Nanobody mutations against an Arenibacter peptide methionine sulfoxide reductase

An arginine stands on one strand of this site, a positive charge beside a run of hydrophobic side chains and exposed backbone. The target is peptide methionine sulfoxide reductase from Arenibacter, possibly a single domain of it, and the binder is a nanobody. All structures and outcomes here come from a prediction model, and no binding has been measured.

Target sequence: MEAFLKKLQLLPVGYTRVIFNHKVYGLTRSNFNKGKSFKVYAQELGGNNFISFNYYTIHGKGALKPCEMPLQKVTYFIENIIIQGTVL

Starting nanobody: QVQLQESGGGLVQAGGSLRLSCAASGSTSRINAMDWDRQAPGKQRELVATIESGGTIYYADSVKGRFTISRDNAKNTVYLQMNSLKPEDTAVYYCNALVILTRIFSTEYWGQGTQVTVSS

Predicted starting complex, target first:
Amino acid sequence: MEAFLKKLQLLPVGYTRVIFNHKVYGLTRSNFNKGKSFKVYAQELGGNNFISFNYYTIHGKGALKPCEMPLQKVTYFIENIIIQGTVL
Amino acid sequence: QVQLQESGGGLVQAGGSLRLSCAASGSTSRINAMDWDRQAPGKQRELVATIESGGTIYYADSVKGRFTISRDNAKNTVYLQMNSLKPEDTAVYYCNALVILTRIFSTEYWGQGTQVTVSS
């Protein structure tokens, strides 16, 4: 869960392209609830796989809520994506 | 570092065709995917087509059946064949390369863009 949270913090608000299992996904992060929560939707480009979940902050604690998919599918995806960044 | 140079833009009548080229140079071995994006005046940039290093191809719904993306690996060049052009295709077309930097980070390199204008 800590690796998941660290990766999640690296996702920009808006659209970005990420790499998972050698495939490109179009990923969108949308904030709501005055920035306390956000939704992530990622669609495989050229394929049918997708990831959809909400992340809520309640009383300073986060709660991951997958959208009709296994929790492990979401966590494995986020932990293993290659995210755009500038760490050189 | 990756440098991208687009060419092939221009003015064409509706129903016509153009072929865009994007030549990649520099450290090209880590390119994971190359894209064509476009931006019309006053509109957001939108993804048009992607070709991944493994051969997987994606097209936006607005161009499916009319545009074809292809790659010549020997020349490190990606092409966009645009057929049955419509005035709505008028935009600056940008080449993009998605490059893997580390096990957790990637970055994008962009060309300067080439203008495509489709007259009615």
């Amino acid at each position: 869960m800590e690796a998941f949270l660290k990766k999640l913090q690296l996702l920009p608000v808006g659209y970005t392209r990420v790499i998972f299992n050698h495939k490109v996904y179009g990923l969108t992060r949308s904030n709501f609830n005055k920035g306390k929560s956000f939704k992530v939707y990622a669609q495989e480009l050229g394929g049918n796989n997708f990831i959809s979940f909400n992340y809520y902050t309640i009383h300073g604690k986060g709660a991951l809520k997958p959208c009709e998919m296994p929790l492990q599918k979401v966590t494995y995806f986020i932990e293993n994506i290659i995210i755009q960044g500038t760490v050189l | 570092q990756v440098q991208l140079q687009e060419s092939g833009g221009g003015l064409v009548q509706a129903g016509g065709s153009l072929r865009l080229s994007c030549a990649a140079s520099g450290s090209t071995s880590r390119i994971n995917a190359m894209d064509w994006d476009r931006q019309a005046p006053g509109k957001q940039r939108e993804l048009v087509a992607t070709i991944e290093s493994g051969g997987t191809i994606y097209y936006a719904d607005s161009v499916k059946g009319r545009f074809t993306i292809s790659r010549d690996n020997a020349k490190n060049t990606v092409y966009l064949q645009m057929n049955s052009l419509k005035p709505e295709d008028t935009a600056v077309y940008y080449c993009n390369a998605l490059v893997i930097l580390t096990r957790i980070f990637s970055t994008e390199y962009w060309g300067q863009g080439t203008q495509v204008t489709v007259s009615s």

Numbering runs sequentially along each chain, without an antibody scheme, and every mutation is in the binder. At the start, target Arg17 forms salt bridges with binder Asp35, Asp37 and Glu108. The binder's CDR1 touches target Ile19, CDR2 reaches target Lys23, Val24, Leu45 and Gly46, and CDR3 lies along the target loop from Ile83 to Val87. Each candidate is built on the running best and compared with it.

Candidate 1. E52Q changes a CDR2 glutamate that packs against target Val24 and hydrogen-bonds to its backbone. When it is modeled, the complex is stabilized, and it becomes the running best. Gln52 keeps both contacts and adds a hydrogen bond to the backbone of target Leu45, while binder Phe105 gains packing on target Ile83. A neutral amide can both donate and accept hydrogen bonds, which probably suits exposed backbone better than a carboxylate does.

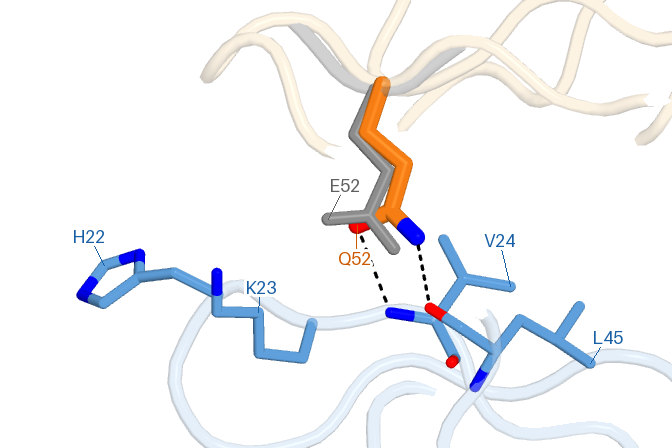
E52Q beside target His22, Lys23, Val24 and Leu45, with the old side chain gray, the new one orange and target residues blue. These views use one predicted model apiece and draw its polar contacts as dashes; a bond that most other predictions lack is treated as absent in the text.

Candidate 2. Y58D/R103H replaces a CDR2 tyrosine resting on target Leu45 and a CDR3 arginine that grazes target Ile82. Predicted binding suffers badly. Asp58 still touches target Leu45 and hydrogen-bonds to the Gly46 backbone, while His103 stays peripheral. Trading a ring for a charge beside leucine may be costly, though the two mutations are not separated.

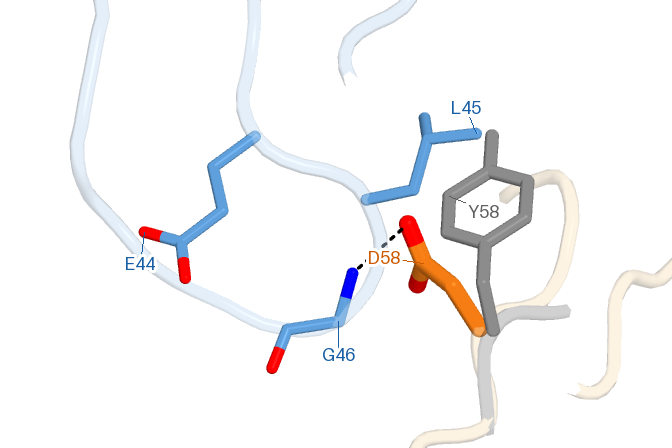
Y58D near target Glu44, Leu45 and Gly46.

Candidate 3. Q52T shortens the glutamine bonded to the backbone of target Val24 and Leu45. The variant's affinity is estimated to be far below that of the running best. Thr52 only brushes target Val24, and both hydrogen bonds disappear. Threonine is polar too, so the likely problem is reach.

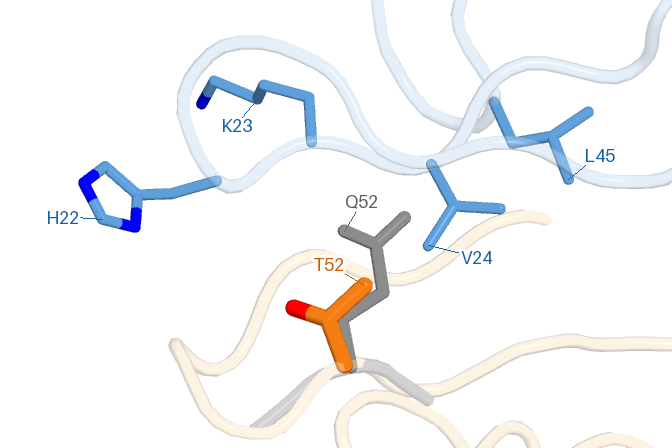
Q52T with target His22, Lys23, Val24 and Leu45.

Candidate 4. L98Y alters the CDR3 leucine set among target Ile19, Val24 and Gln84. Engagement with the target is expected to fade sharply. The model finds no reliable placement for the binder, so new contacts cannot be read. A rigid ring may not fit the space that leucine fills.

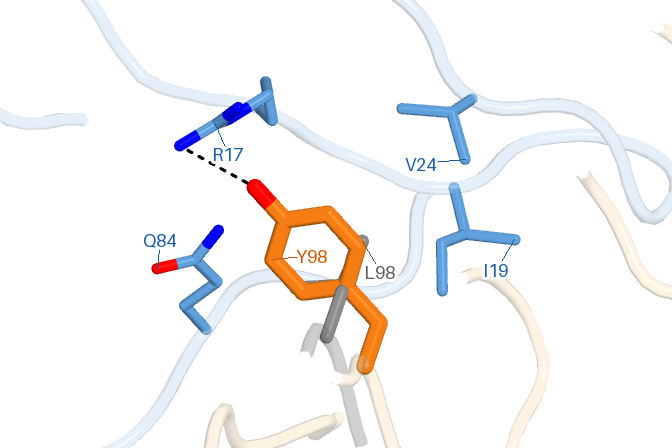
L98Y among target Arg17, Ile19, Val24 and Gln84.

Candidate 5. T102Y/F105Y changes two CDR3 residues, a threonine on target Val87 and a phenylalanine on target Leu10, Ile83 and Gly85. Computed binding comes out much weaker than for the running best. Tyr102 finds no lasting contact, and Tyr105 retains only target Ile83. The CDR3 tip seems to sit less snugly, and either mutation could be responsible.

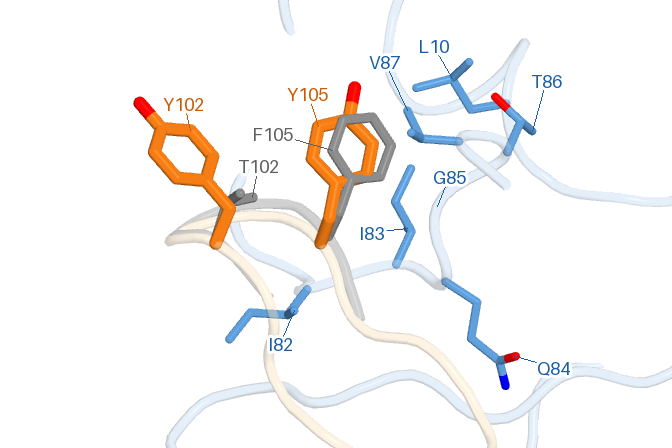
T102Y/F105Y by target Leu10 and the loop from Ile82 to Val87.

Candidate 6. Y58N/E108S removes the ring on target Leu45 and the CDR3 glutamate that pairs with target Arg17 and hydrogen-bonds to Gln84. The modeled complex is strongly destabilized. No dependable binding geometry emerges, perhaps because two separate anchors go at once.

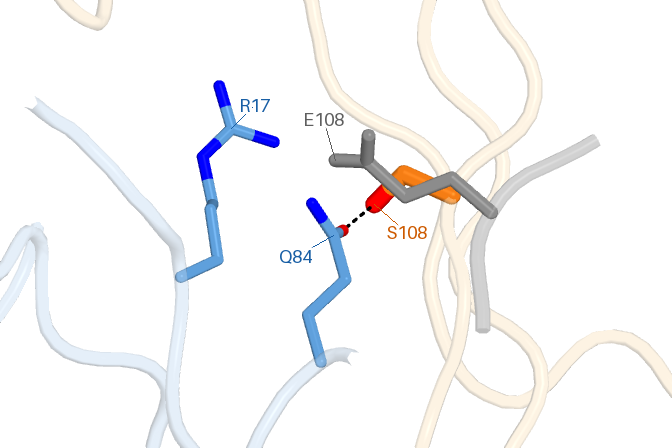
E108S with target Arg17 and Gln84.

Candidate 7. F105H/E108P swaps the ring on target Leu10, Ile83 and Gly85, along with the glutamate that holds target Arg17 and Gln84. Binding is predicted to suffer heavily. His105 only skims the target loop, and Pro108 touches target Gln84 without the salt bridge or hydrogen bond. Binder Leu98 also leaves target Val24. Lost packing and lost charge pairing may both contribute.

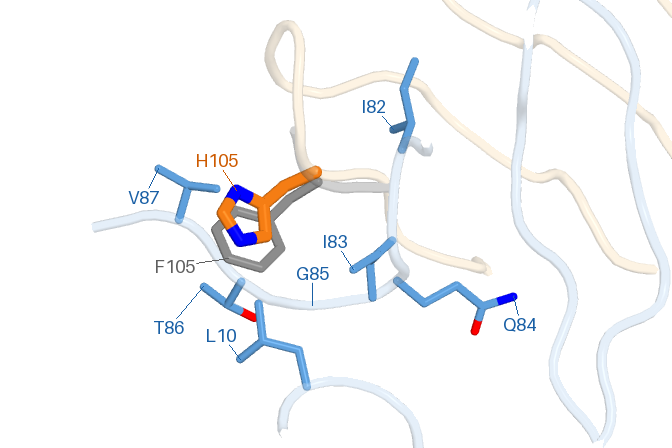
F105H by target Leu10, Ile83, Gly85 and Val87.

Candidate 8. F105S on its own removes the ring lying on target Leu10, Ile83 and Gly85. Estimated affinity falls well below that of the running best. Ser105 makes only glancing contacts, and binder Thr102 loses target Val87. The ring apparently covers a nonpolar patch and helps seat the neighboring part of CDR3.

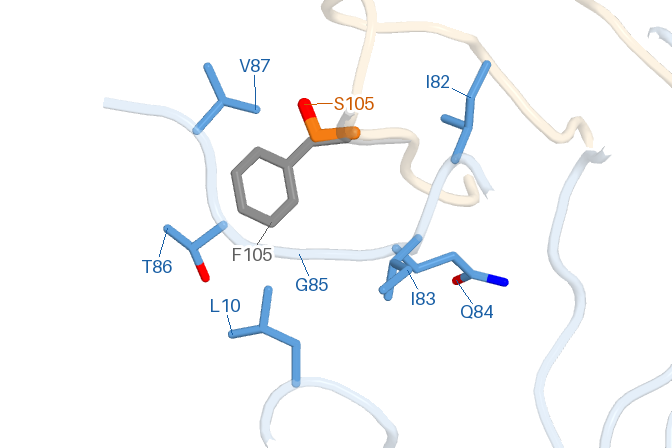
F105S near target Leu10, Ile83, Gly85 and Val87.

Candidate 9. I104A/S106I changes two CDR3 residues that pair backbone to backbone with the target, Ile104 with target Ile83 and Ser106 with target Ile83 and Gly85. Predicted engagement fades markedly. Ile106 keeps its backbone bonds and packs widely, including on target Val18 and Ile19, but Ala104 loses its bond and binder Leu98 shifts from target Gln84 to Arg17. The added packing may come at the price of a distorted pairing.

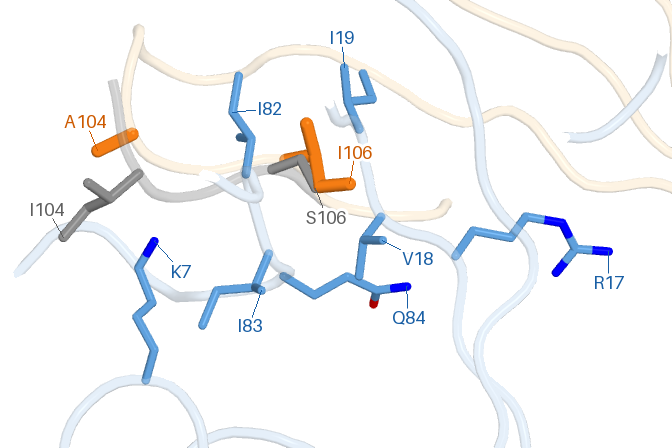
I104A/S106I with target Val18, Ile19, Ile82, Ile83 and Gln84.

Candidate 10. T50V/T102V replaces a CDR2 threonine just within reach of target Leu45 and the CDR3 threonine on target Val87. Binding comes out far weaker in the prediction, with no settled placement. Valine nearly matches threonine in shape, so one of the hydroxyls may matter, but the contacts do not explain the result.

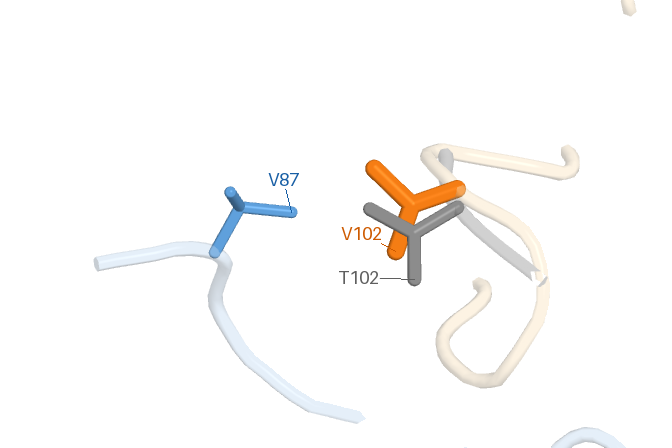
T102V next to target Val87.

Candidate 11. A33Y/L98Q changes a CDR1 alanine that grazes target Val24 and the leucine among target Ile19, Val24 and Gln84. When the pair is modeled, the complex is severely destabilized and its geometry is uncertain. Crowding at position 33 and a polar group in the hydrophobic cluster at 98 are both plausible causes.

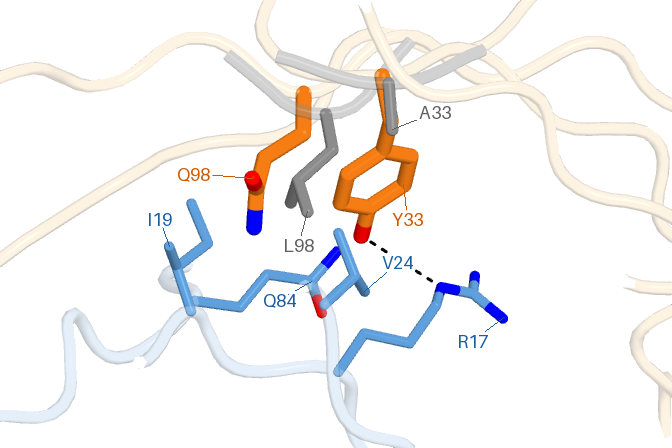
A33Y/L98Q with target Arg17, Ile19, Val24 and Gln84.

Candidate 12. Y58H/F105W exchanges the ring on target Leu45 and the ring on target Leu10, Ile83 and Gly85. Predicted binding suffers, though not drastically. His58 stays on target Leu45, while Trp105 keeps the old contacts and extends to target Gln84 and Val87. Broader contact brings no net gain, and either histidine's polarity or tryptophan's bulk could carry the cost.

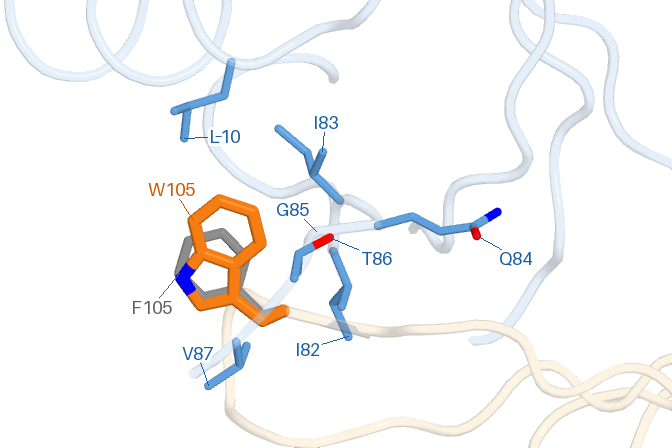
F105W by target Leu10, Ile83, Gln84, Gly85 and Val87.

Candidate 13. N32F/R103S replaces a CDR1 asparagine touching target Ile19 and the arginine grazing target Ile82. Affinity is estimated to be higher, and this becomes the running best, with Gln52 retained. Phe32 spreads across target Ile19, His22, Lys23 and Val24, while Ser103 remains marginal. Burial of that surface under a ring is a plausible explanation, although removing a positive charge may also help.

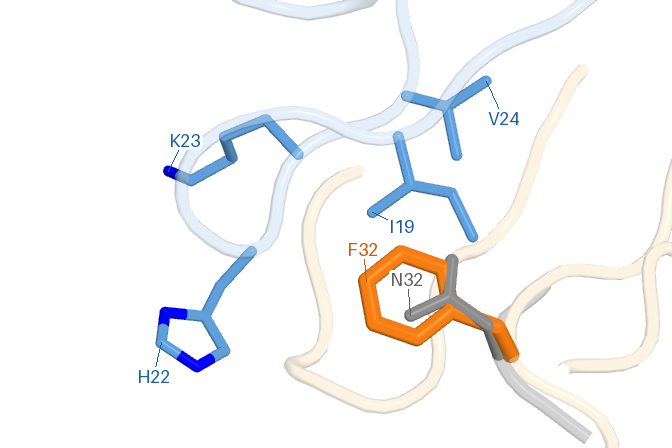
N32F with target Ile19, His22, Lys23 and Val24.

Candidate 14. F105Y, now alone, adds a hydroxyl to the ring on target Leu10, Ile83 and Gly85. Modeled engagement remains about steady, and Phe105 stays in the running best. Tyr105 gives up target Leu10 but covers Ile83, Gly85 and Val87, so a six-membered ring on this loop seems sufficient. That points toward T102Y in candidate 5, though the background differs.

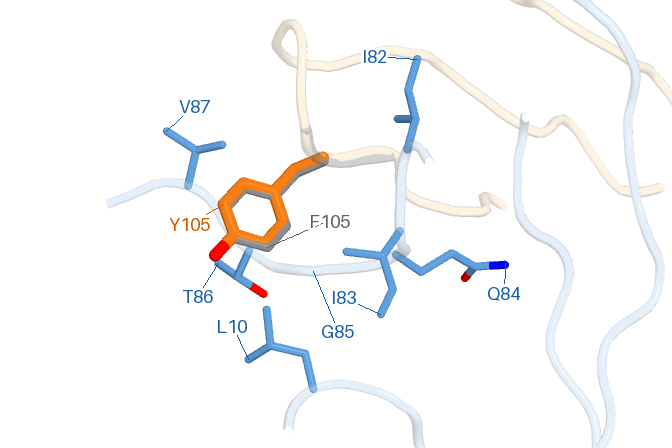
F105Y near target Leu10, Ile83, Gly85 and Val87.

Candidate 15. F32V/Q52T shrinks the ring spanning target Ile19, His22, Lys23 and Val24 and the glutamine bonded to the backbone of target Val24 and Leu45. Computed binding comes out much weaker. Val32 reaches only target Ile19, and Thr52 again makes neither hydrogen bond. Q52T was already damaging alone, so the cost of F32V is unknown.

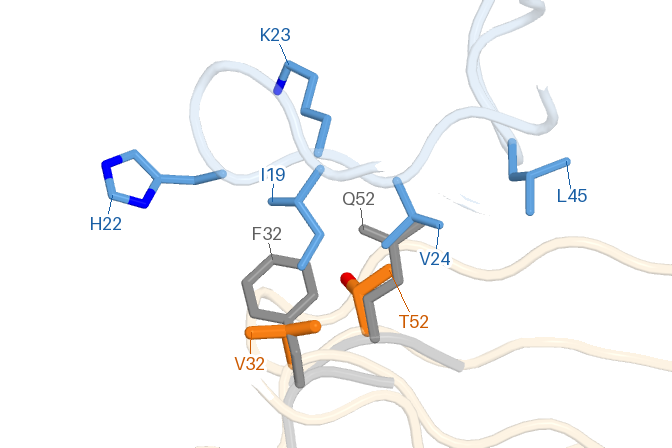
F32V/Q52T with target Ile19, His22, Lys23, Val24 and Leu45.

Candidate 16. T56H/F105P changes a CDR2 threonine against target Gly46 and the ring on target Leu10, Ile83 and Gly85. The modeled complex is greatly destabilized, with no trustworthy placement. Proline removes the aromatic surface and may bend CDR3 between its two backbone-paired residues. The histidine's share is unresolved.

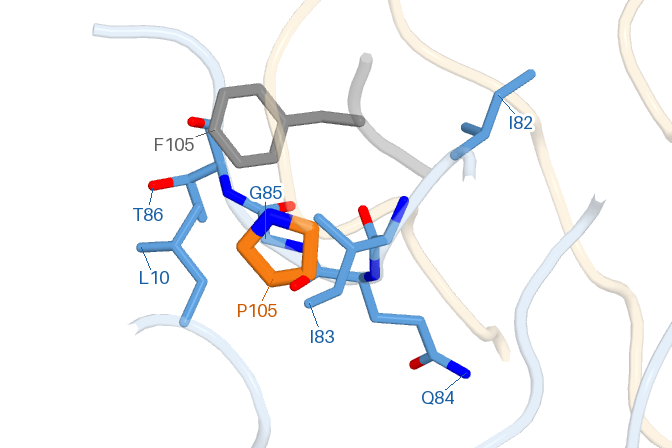
F105P laid onto the earlier design's pose, by target Leu10, Ile83 and Gly85.

Candidate 17. T102E puts an acid in place of the threonine on target Val87. Predicted binding suffers steeply. Glu102 holds no steady contact, and a long charged side chain is a poor match for valine. Since the similarly sized valine also featured in a large loss, threonine may help shape the CDR3 tip as well.

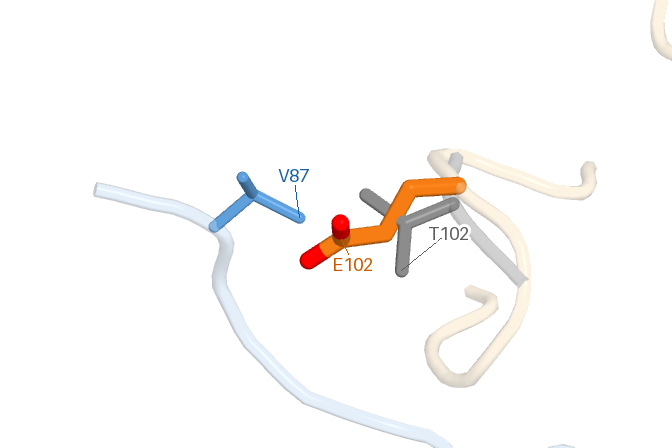
T102E beside target Val87.

Candidate 18. D35S/S53R replaces a CDR1 aspartate salt-bridged to target Arg17 and a CDR2 serine with no regular target contact. Estimated affinity rises, and both mutations join the running best. Ser35 only brushes target Arg17, and Arg53 finds no steady partner. Binder Gln52 trades its backbone bond to target Leu45 for one to His22 and packs on Lys23. Three acids around one arginine may have been more than needed, but the contacts do not show which mutation helps.

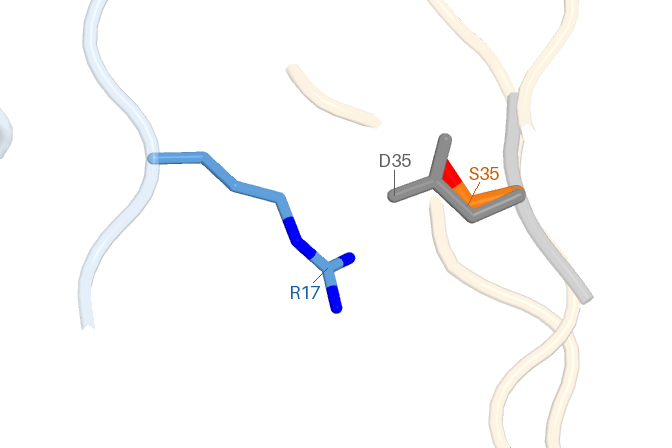
D35S next to target Arg17.

Candidate 19. N96H/T102L changes a CDR3 asparagine at the edge of target Arg17 and the threonine on target Val87. Engagement is predicted to fade substantially. His96 packs on target Arg17 and Leu102 keeps Val87, but binder Ile104 loses its backbone bond to target Ile83. Binder Leu98 also leaves target Gln84, and binder Phe105 leaves target Leu10. One or both larger side chains may displace CDR3.

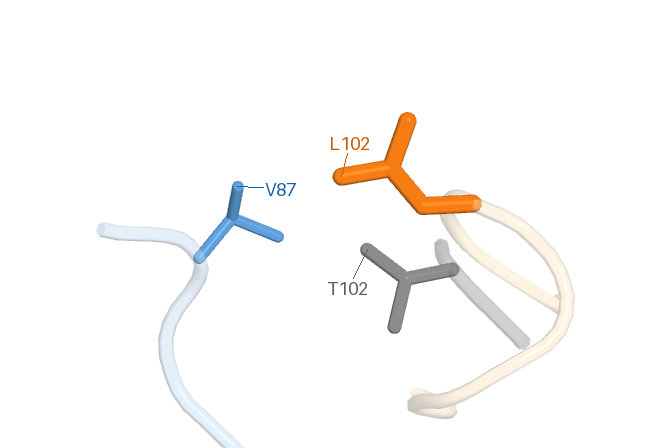
T102L beside target Val87.

The overall best is candidate 18, carrying N32F/D35S/E52Q/S53R/R103S. Its predicted binding is far better than that of the starting nanobody, and the model places its interface with confidence.

Final nanobody: QVQLQESGGGLVQAGGSLRLSCAASGSTSRIFAMSWDRQAPGKQRELVATIQRGGTIYYADSVKGRFTISRDNAKNTVYLQMNSLKPEDTAVYYCNALVILTSIFSTEYWGQGTQVTVSS

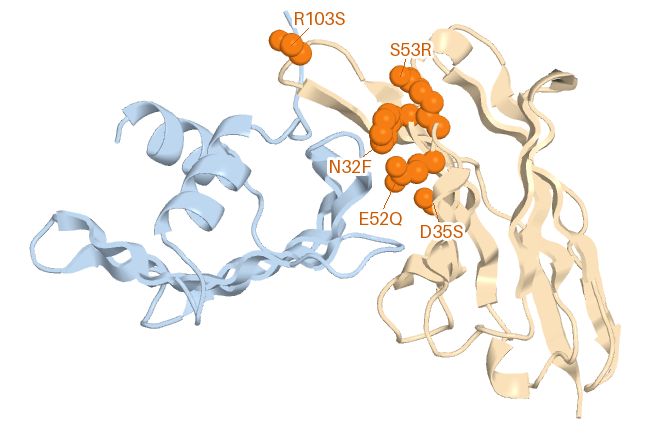
The whole final complex, with the target pale blue, the binder pale orange and side chains that differ from the start as orange spheres.

The predictions favor a CDR3 that pairs with the backbone of target Ile83 and Gly85 through binder positions 104 and 106. Alongside it, they favor phenylalanine or tyrosine at 105 and threonine at 102, against target Val87. Around target Ile19 and Val24, the preferred arrangement has leucine at binder position 98, an aromatic ring at 32 and, at 52, a neutral amide long enough to reach the target backbone. The evidence for the ring comes only from paired mutations.

Target Arg17 remains paired with binder Asp37 and Glu108, while a third acid at 35 appears dispensable. Binder Leu47 and Tyr58 cover target Leu45, though neither is varied alone. The predictions argue most directly against a short side chain at binder position 52, a bulky ring at 98, an acid at 102 and a small polar residue at 105. Extra packing is also a poor trade in these models when the CDR3 backbone pairing slips with it.